# A minibinder against a Lacticaseibacillus Holliday junction resolvase

Target, the resolvase or possibly one domain of it: MTQYAQRAFTGEPLEGPIDFRLKIYRPIQKAGSKALKAKKVSGEILPTVKPDLDNVYKAVSDALTGIVYVDDNQVTDLLVIKRYSDNPRVEVEIKGLE

Starting minibinder, 76 residues: RADFVVRFDPPSDDALDALERTGRFVGPQTVEARLRSPRRPDATLRRFAAALPSDAVLLSSSVEDGELSRRWDVPR

Computed backbone of the complex, before any changes:
């Protein structure tokens, strides 16, 4: 018997309720005044451009089904935002609530 | 805090468009996944890696504070 057989059931996707957070941080364009860029950094100005958050959520939540959790109907708490940032990135954070 | 975290740095407009359409993490960019799991975090990250484009290249794998982190270069 191998060590892998003893751990065959570990690493299973989450099965209980989950908190799903998706944050899209867009780069700040070089065009514009210094005051405008500062408002984007602070979050006073928010992006009203693509991508559409609902589309991103549906696509990403489907893609992670069977990897991180069993079914996206497990999502009971959802936050999806987009912002400008000096550190552009996309973050997905998932937490079991039980 | 989070049981699973994925980060994509820095996304291009094309990568964001692809994410919106397909949920896929396409390049050019770096993808990092971090998993805080009491069980087999490597099994979950293997499943995640299989969902990346086939030409993705593992750059690093480390454990820090009980969290398994892996980073990939995703060229396209």
């Amino acid at each position: 018997m191998t060590q892998y057989a003893q751990r065959a059931f570990t690493g299973e996707p989450l099965e209980g309720p989950i908190d799903f957070r998706l944050k899209i941080y867009r780069p700040i364009q070089k065009a514009g005044s210094k005051a405008l860029k500062a408002k984007k950094v602070s979050g006073e100005i928010l992006p009203t451009v693509k991508p559409d958050l609902d589309n991103v959520y549906k696509a990403v939540s489907d893609a992670l089904t069977g990897i991180v959790y069993v079914d996206d109907n497990q999502v009971t708490d959802l936050l999806v935002i987009k912002r400008y940032s000096d550190n552009p990135r996309v973050e997905v954070e998932i937490k079991g609530l039980e | 805090r989070a049981d699973f975290v994925v980060r994509f740095d820095p996304p291009s407009d094309d990568a964001l468009d692809a994410l919106e359409r397909t949920g896929r993490f396409v390049g050019p960019q770096t993808v990092e996944a971090r998993l805080r799991s009491p069980r087999r975090p490597d099994a979950t990250l293997r499943r995640f890696a299989a969902a990346l484009p086939s030409d993705a290249v593992l750059l690093s794998s480390s454990v820090e504070d009980g969290e398994l982190s892996r980073r990939w270069d995703v060229p396209r």

## The site

In the starting model, the binder's first strand paired with the target strand running from Arg89 to Gly96. The binder's first helix lay against target Arg26, Pro51, Val56 and Val60, and its second reached Pro13, Leu64 and Ile67.

All structures here were computed, and each effect reflects a model's rating of the interface, not a measurement. Each design added mutations to the best binder so far, called the parent sequence, and was compared with it.

## The paired strand and the loop after it

The first design, P11W, replaced a loop proline that rested on target Arg89 and Val90. It ranked worse. The tryptophan only grazed target Pro88, and although binder Pro10 took up the proline's contacts, binder Leu19 came away from target Val60. The large ring probably fitted this turn poorly.

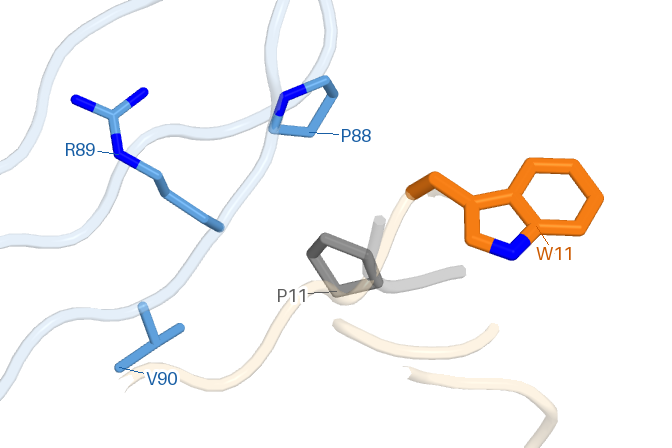
P11W beside target Pro88, Arg89 and Val90, with the old side chain in gray, the new one in orange and target residues in blue, as in all close-ups. The close-ups each come from a single predicted structure, whose polar contacts are dashed; a bond that most other predictions lack is treated as absent in the text.

F8E changed a strand residue that lay against target Val90 and hydrogen-bonded to it through the backbone. The result was a large predicted loss, and the model could not place the binder reliably. A carboxylate is costly to bury against a valine, which may explain it.

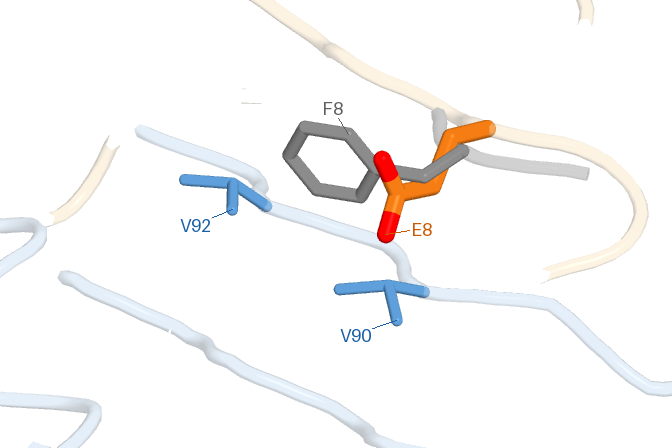
F8E with target Val90 and Val92.

F4Y added a hydroxyl to binder Phe4, which sat against target Val68 and Ile94 and paired with the Ile94 backbone. This design was expected to be a much weaker binder. Tyr4 kept the pairing and the Val68 contact, met target Leu14 and hydrogen-bonded to the backbone of Glu12, but no longer packed against Ile94. The hydroxyl may have pulled the ring out of its hydrophobic seat.

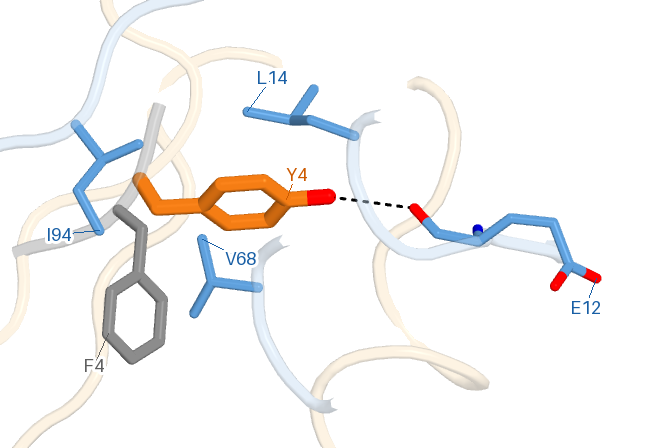
F4Y among target Glu12, Leu14, Val68 and Ile94.

F8G removed the side chain that covered target Val90. It ranked far worse, again with no dependable binding position. Since glycine fared like glutamate without adding charge, the missing ring was probably a shared cause, and glycine's flexibility may also have loosened the strand.

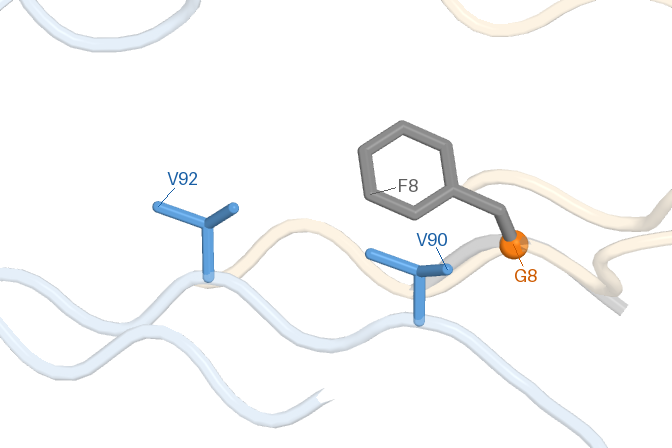
F8G with target Val90 and Val92.

D9R reversed the charge of a strand residue that only brushed target Pro88 and Arg89. It was expected to help and became the parent sequence. Arg9 lay along target Arg89, while binder Val6 gained packing with target Val92 and binder Arg7 with target Glu91. Charge alone would have favored the aspartate, so the benefit more likely came from the long side chain's packing and a snugger strand.

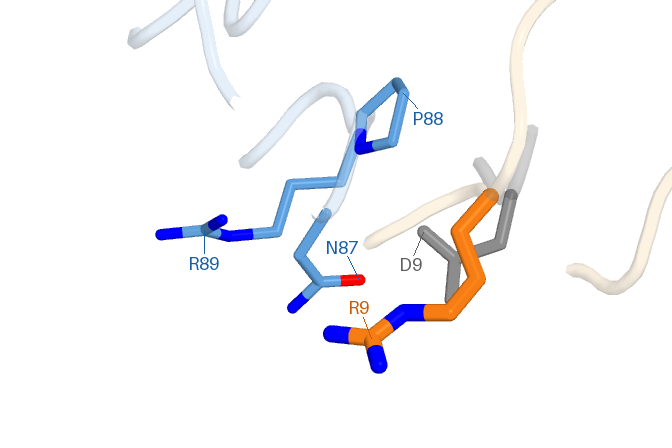
D9R near target Asn87, Pro88 and Arg89.

## The strand and its flanks

T22I/R40Q altered helix residue Thr22, in faint contact with target Ala59 and Ala63, and loop residue Arg40, which leaned on target Phe9. The pair brought a large predicted loss and left the binder's placement uncertain. Isoleucine might have crowded the target helix, or glutamine might have weakened the loop contact, but neither was tried alone.

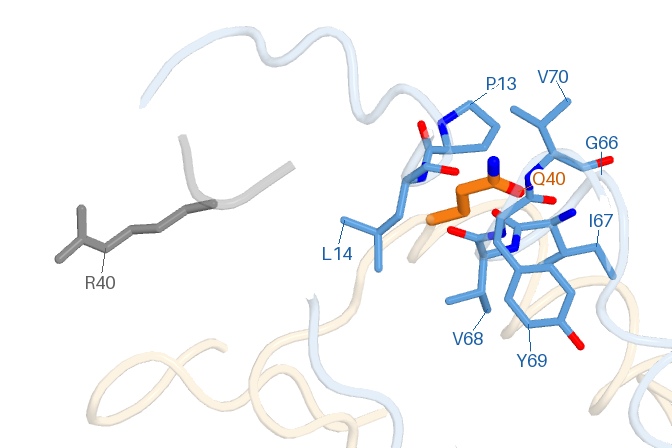
R40Q, overlaid on the parent's pose, with target Pro13, Leu14 and Gly66 through Val70.

V6I lengthened a strand residue that met target Val92 through both backbone and side chain. The design was expected to be a weaker binder. Ile6 kept the backbone bond but packed against target Leu64 instead, and binder Pro11 lost target Pro88 and Arg89. In so close a fit, one extra carbon may have nudged the strand aside.

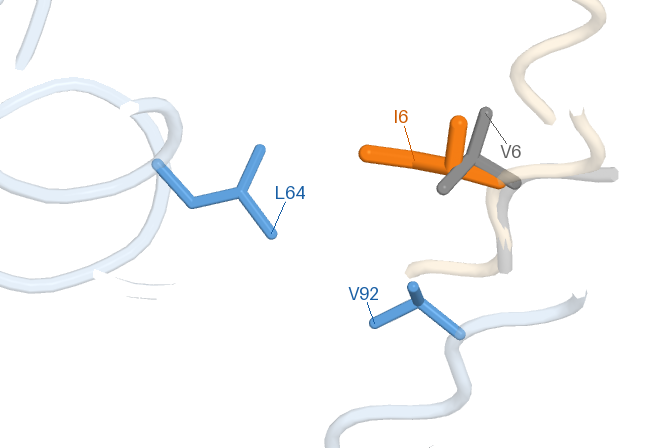
V6I with target Leu64 and Val92.

F4W put a larger ring where binder Phe4 met target Val68 and Ile94. It ranked worse. Trp4 still touched Val68 and paired with the Ile94 backbone, but the packing against Ile94 disappeared, as did that between binder Val6 and target Val92. The indole was probably too bulky to settle as the phenyl ring had.

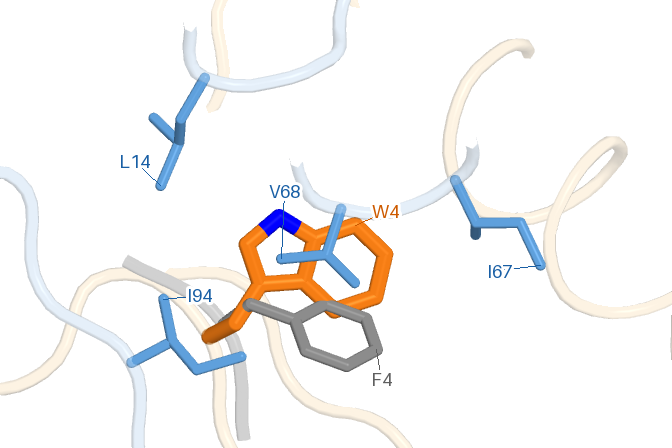
F4W among target Leu14, Ile67, Val68 and Ile94.

R70V lay in the binder's fourth strand, where the arginine had no lasting contact with the target. It was expected to hurt badly. The valine made no lasting contact either, yet binder Val6, Phe8 and Arg47 lost their packing against target Val92, Val90 and Pro13, respectively. An indirect effect through the binder's fold was possible, but local contacts offered no explanation.

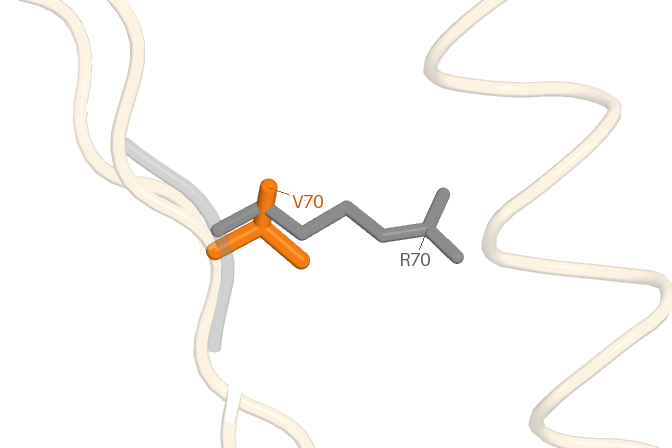
R70V, with the old binder overlaid on the new pose and no target residue near enough to draw.

F4Y/L68F combined tyrosine at the Val68 and Ile94 patch of the target with a change to binder Leu68, which made no regular target contact. Together they gave a predicted loss. The binder shifted, and Tyr4 touched target Leu14, Val68 and Ile94, while Phe68 stayed clear of the target. Binder Val6 lost target Val92, and binder Pro11 lost target Pro88 and Arg89, suggesting a poorer fit further along the strand. The blame could not be divided between the mutations.

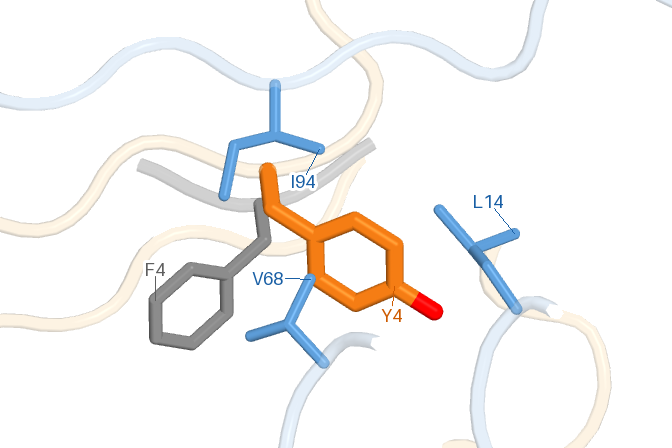
F4Y, from F4Y/L68F, with target Leu14, Val68 and Ile94.

F4A cut the ring that lay on target Val68 and Ile94 back to a methyl group. This design ranked far worse. Ala4 retained only the backbone bond to Ile94, and binder Val6, Pro11 and Arg47 each lost packing too. Strand pairing apparently could not make up for an unfilled hydrophobic patch.

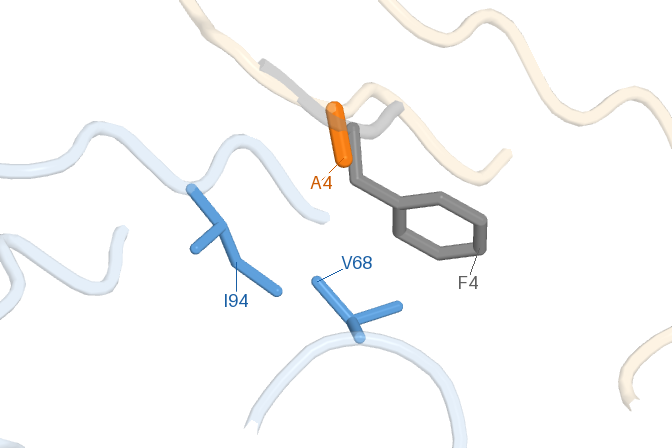
F4A with target Val68 and Ile94.

R39Y replaced a loop arginine that had no consistent partner on the target. The mutation was expected to hurt. Tyr39 reached target Phe9, but binder Val6 lost target Val92 and binder Pro11 lost target Val90. A new contact at the rim may have come at the expense of the central strand.

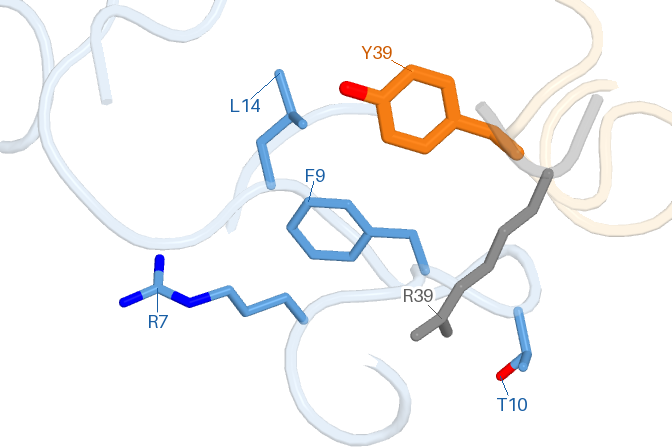
R39Y near target Arg7, Phe9, Thr10 and Leu14.

## The first helix and the sheet

P11R/E20L changed the proline resting on target Pro88, Arg89 and Val90, along with a helix glutamate. Glu20 had packed against target Pro51, Asn55 and Val56, formed a salt bridge with Lys50 and hydrogen-bonded to Asn55 and the Asp52 backbone, close to that aspartate's negative charge. The design was expected to be a stronger binder, and both mutations were carried forward.

Arg11 had no stable target contact, whereas Leu20 nestled against target Ile24, Pro51 and Val56. Binder Asp17 took over from Asp13 in the salt bridge to target Arg26, binder Arg9 hydrogen-bonded to target Asn87, and binder Phe25 met target Ala63. Leucine plausibly suited this nonpolar patch and removed the repulsion with Asp52, though neither mutation was isolated.

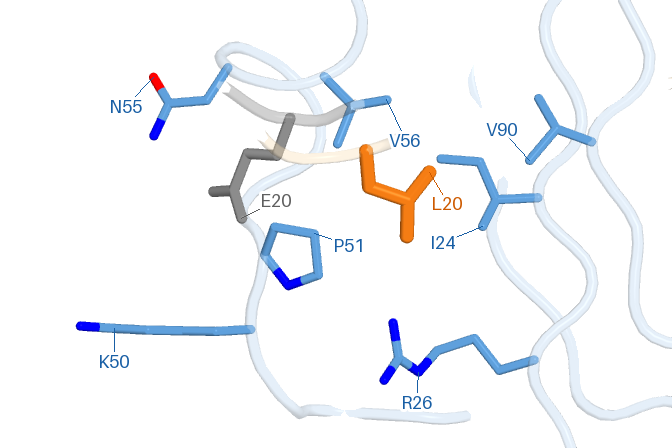
E20L with target Ile24, Arg26, Lys50, Pro51, Asn55, Val56 and Val90.

F4Y/L20A changed the ring on target Val68 and Ile94 and shortened the leucine on target Ile24, Pro51 and Val56. A large predicted loss followed. Tyr4 traded its Ile94 packing for Leu14, Ala20 merely skimmed the target, and the salt bridge to target Arg26 disappeared. Both patches were probably filled less well, but F4Y alone had already cost heavily in an earlier parent, so the alanine's share was unclear.

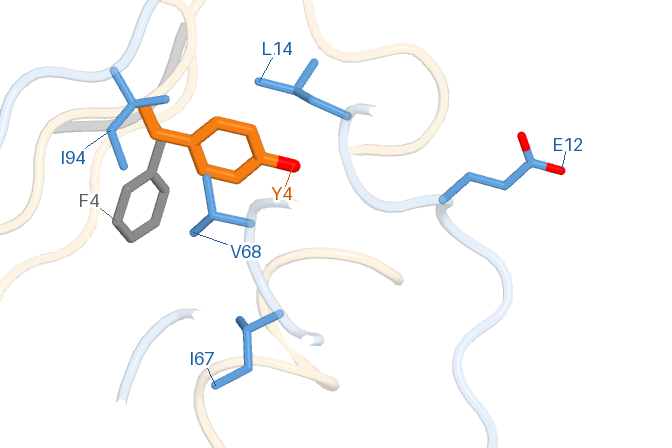
F4Y, from F4Y/L20A, among target Glu12, Leu14, Ile67, Val68 and Ile94.

F4E introduced an acid where the phenyl ring covered target Val68 and Ile94. It was expected to be a much weaker binder, and no convincing arrangement of the complex emerged. Losing the ring and placing a charge on a nonpolar surface probably both counted against it.

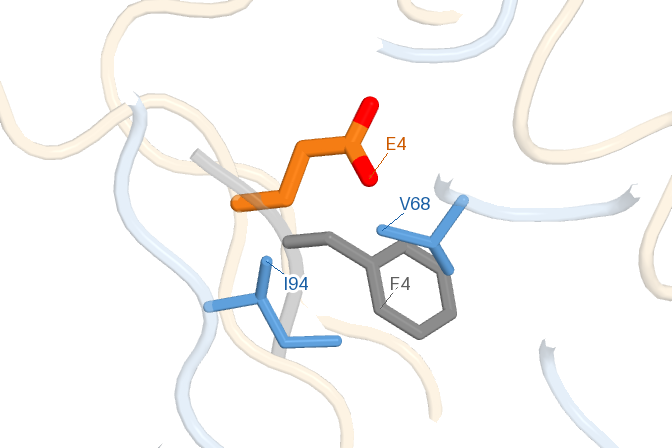
F4E with target Val68 and Ile94.

L35A trimmed a residue in the binder's second strand that did not regularly touch the target. The design ranked better and became the parent sequence. Ala35 stayed out of contact too, and no contacts were seen to change elsewhere, so the interface did not explain the gain.

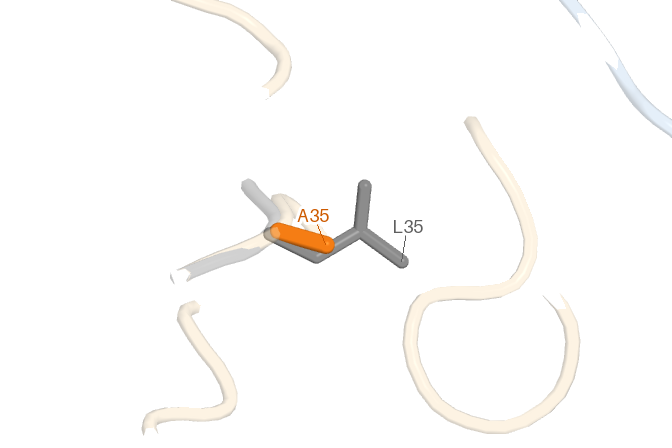
L35A, with no target residue near enough to draw.

L16Y/L20R replaced two helix leucines: Leu16 lightly touched target Tyr25, Arg26, Pro27 and Val90, and Leu20 sat against target Ile24, Pro51 and Val56. The pair was expected to hurt considerably. Tyr16 packed against target Arg26 and Pro27, and Arg20 against target Lys50 and Pro51, leaving Ile24 and Val56. Binder Asp17 lost its salt bridge to Arg26. Arginine may have been a poor match for the nonpolar patch, or tyrosine may have disturbed the bridge; this design could not separate the two.

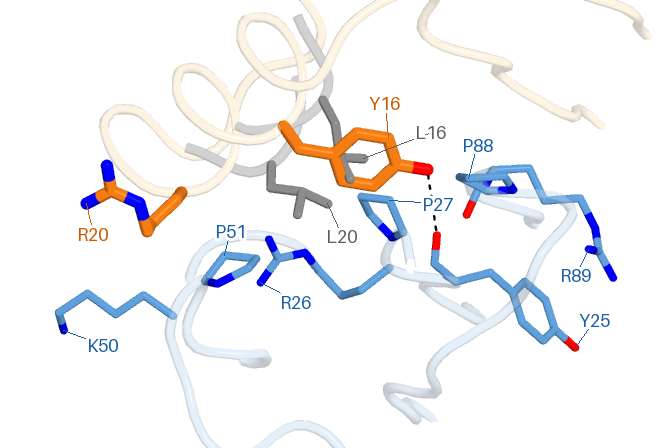
L16Y/L20R, with the old binder overlaid on the new pose, near target Tyr25, Arg26, Pro27, Lys50, Pro51, Pro88 and Arg89.

## The interface as a whole

The best design carried D9R/P11R/E20L/L35A. It ranked far better than the starting binder, and its interface was modelled with confidence.

Final sequence: RADFVVRFRPRSDDALDALLRTGRFVGPQTVEARARSPRRPDATLRRFAAALPSDAVLLSSSVEDGELSRRWDVPR

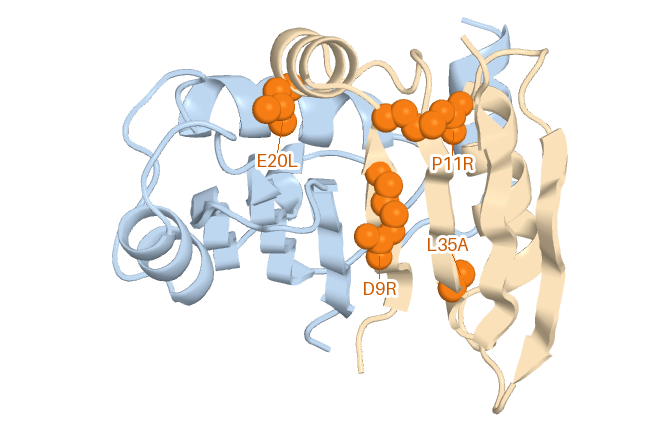
The final complex, with the target in pale blue, the binder in pale orange and side chains that differ from the start as orange spheres.

The predictions favored a binder strand paired with target Val90, Val92 and Ile94, with closely fitting hydrophobic side chains along it. Phenylalanine at binder position 4, against target Val68 and Ile94, ranked above larger, smaller and more polar replacements. Position 8 favored phenylalanine over glutamate or glycine against target Val90, and position 6 favored valine over isoleucine against Val92. At position 9, arginine was preferred to aspartate despite the neighboring target Arg89.

Beside the strand, the best model had Leu20 on target Ile24, Pro51 and Val56, and Asp17 paired with target Arg26, though neither position was tested alone. Binder Phe25, Arg47 and Phe48, never mutated, together covered target Pro13, Ala63, Leu64 and Ile67.

The predictions argued against acids or cavities at positions 4 and 8, extra bulk at 4 and 6, and aromatic rings at 11 and 39. They also favored keeping Arg70 and using alanine at 35, so positions away from the target could not be assumed neutral.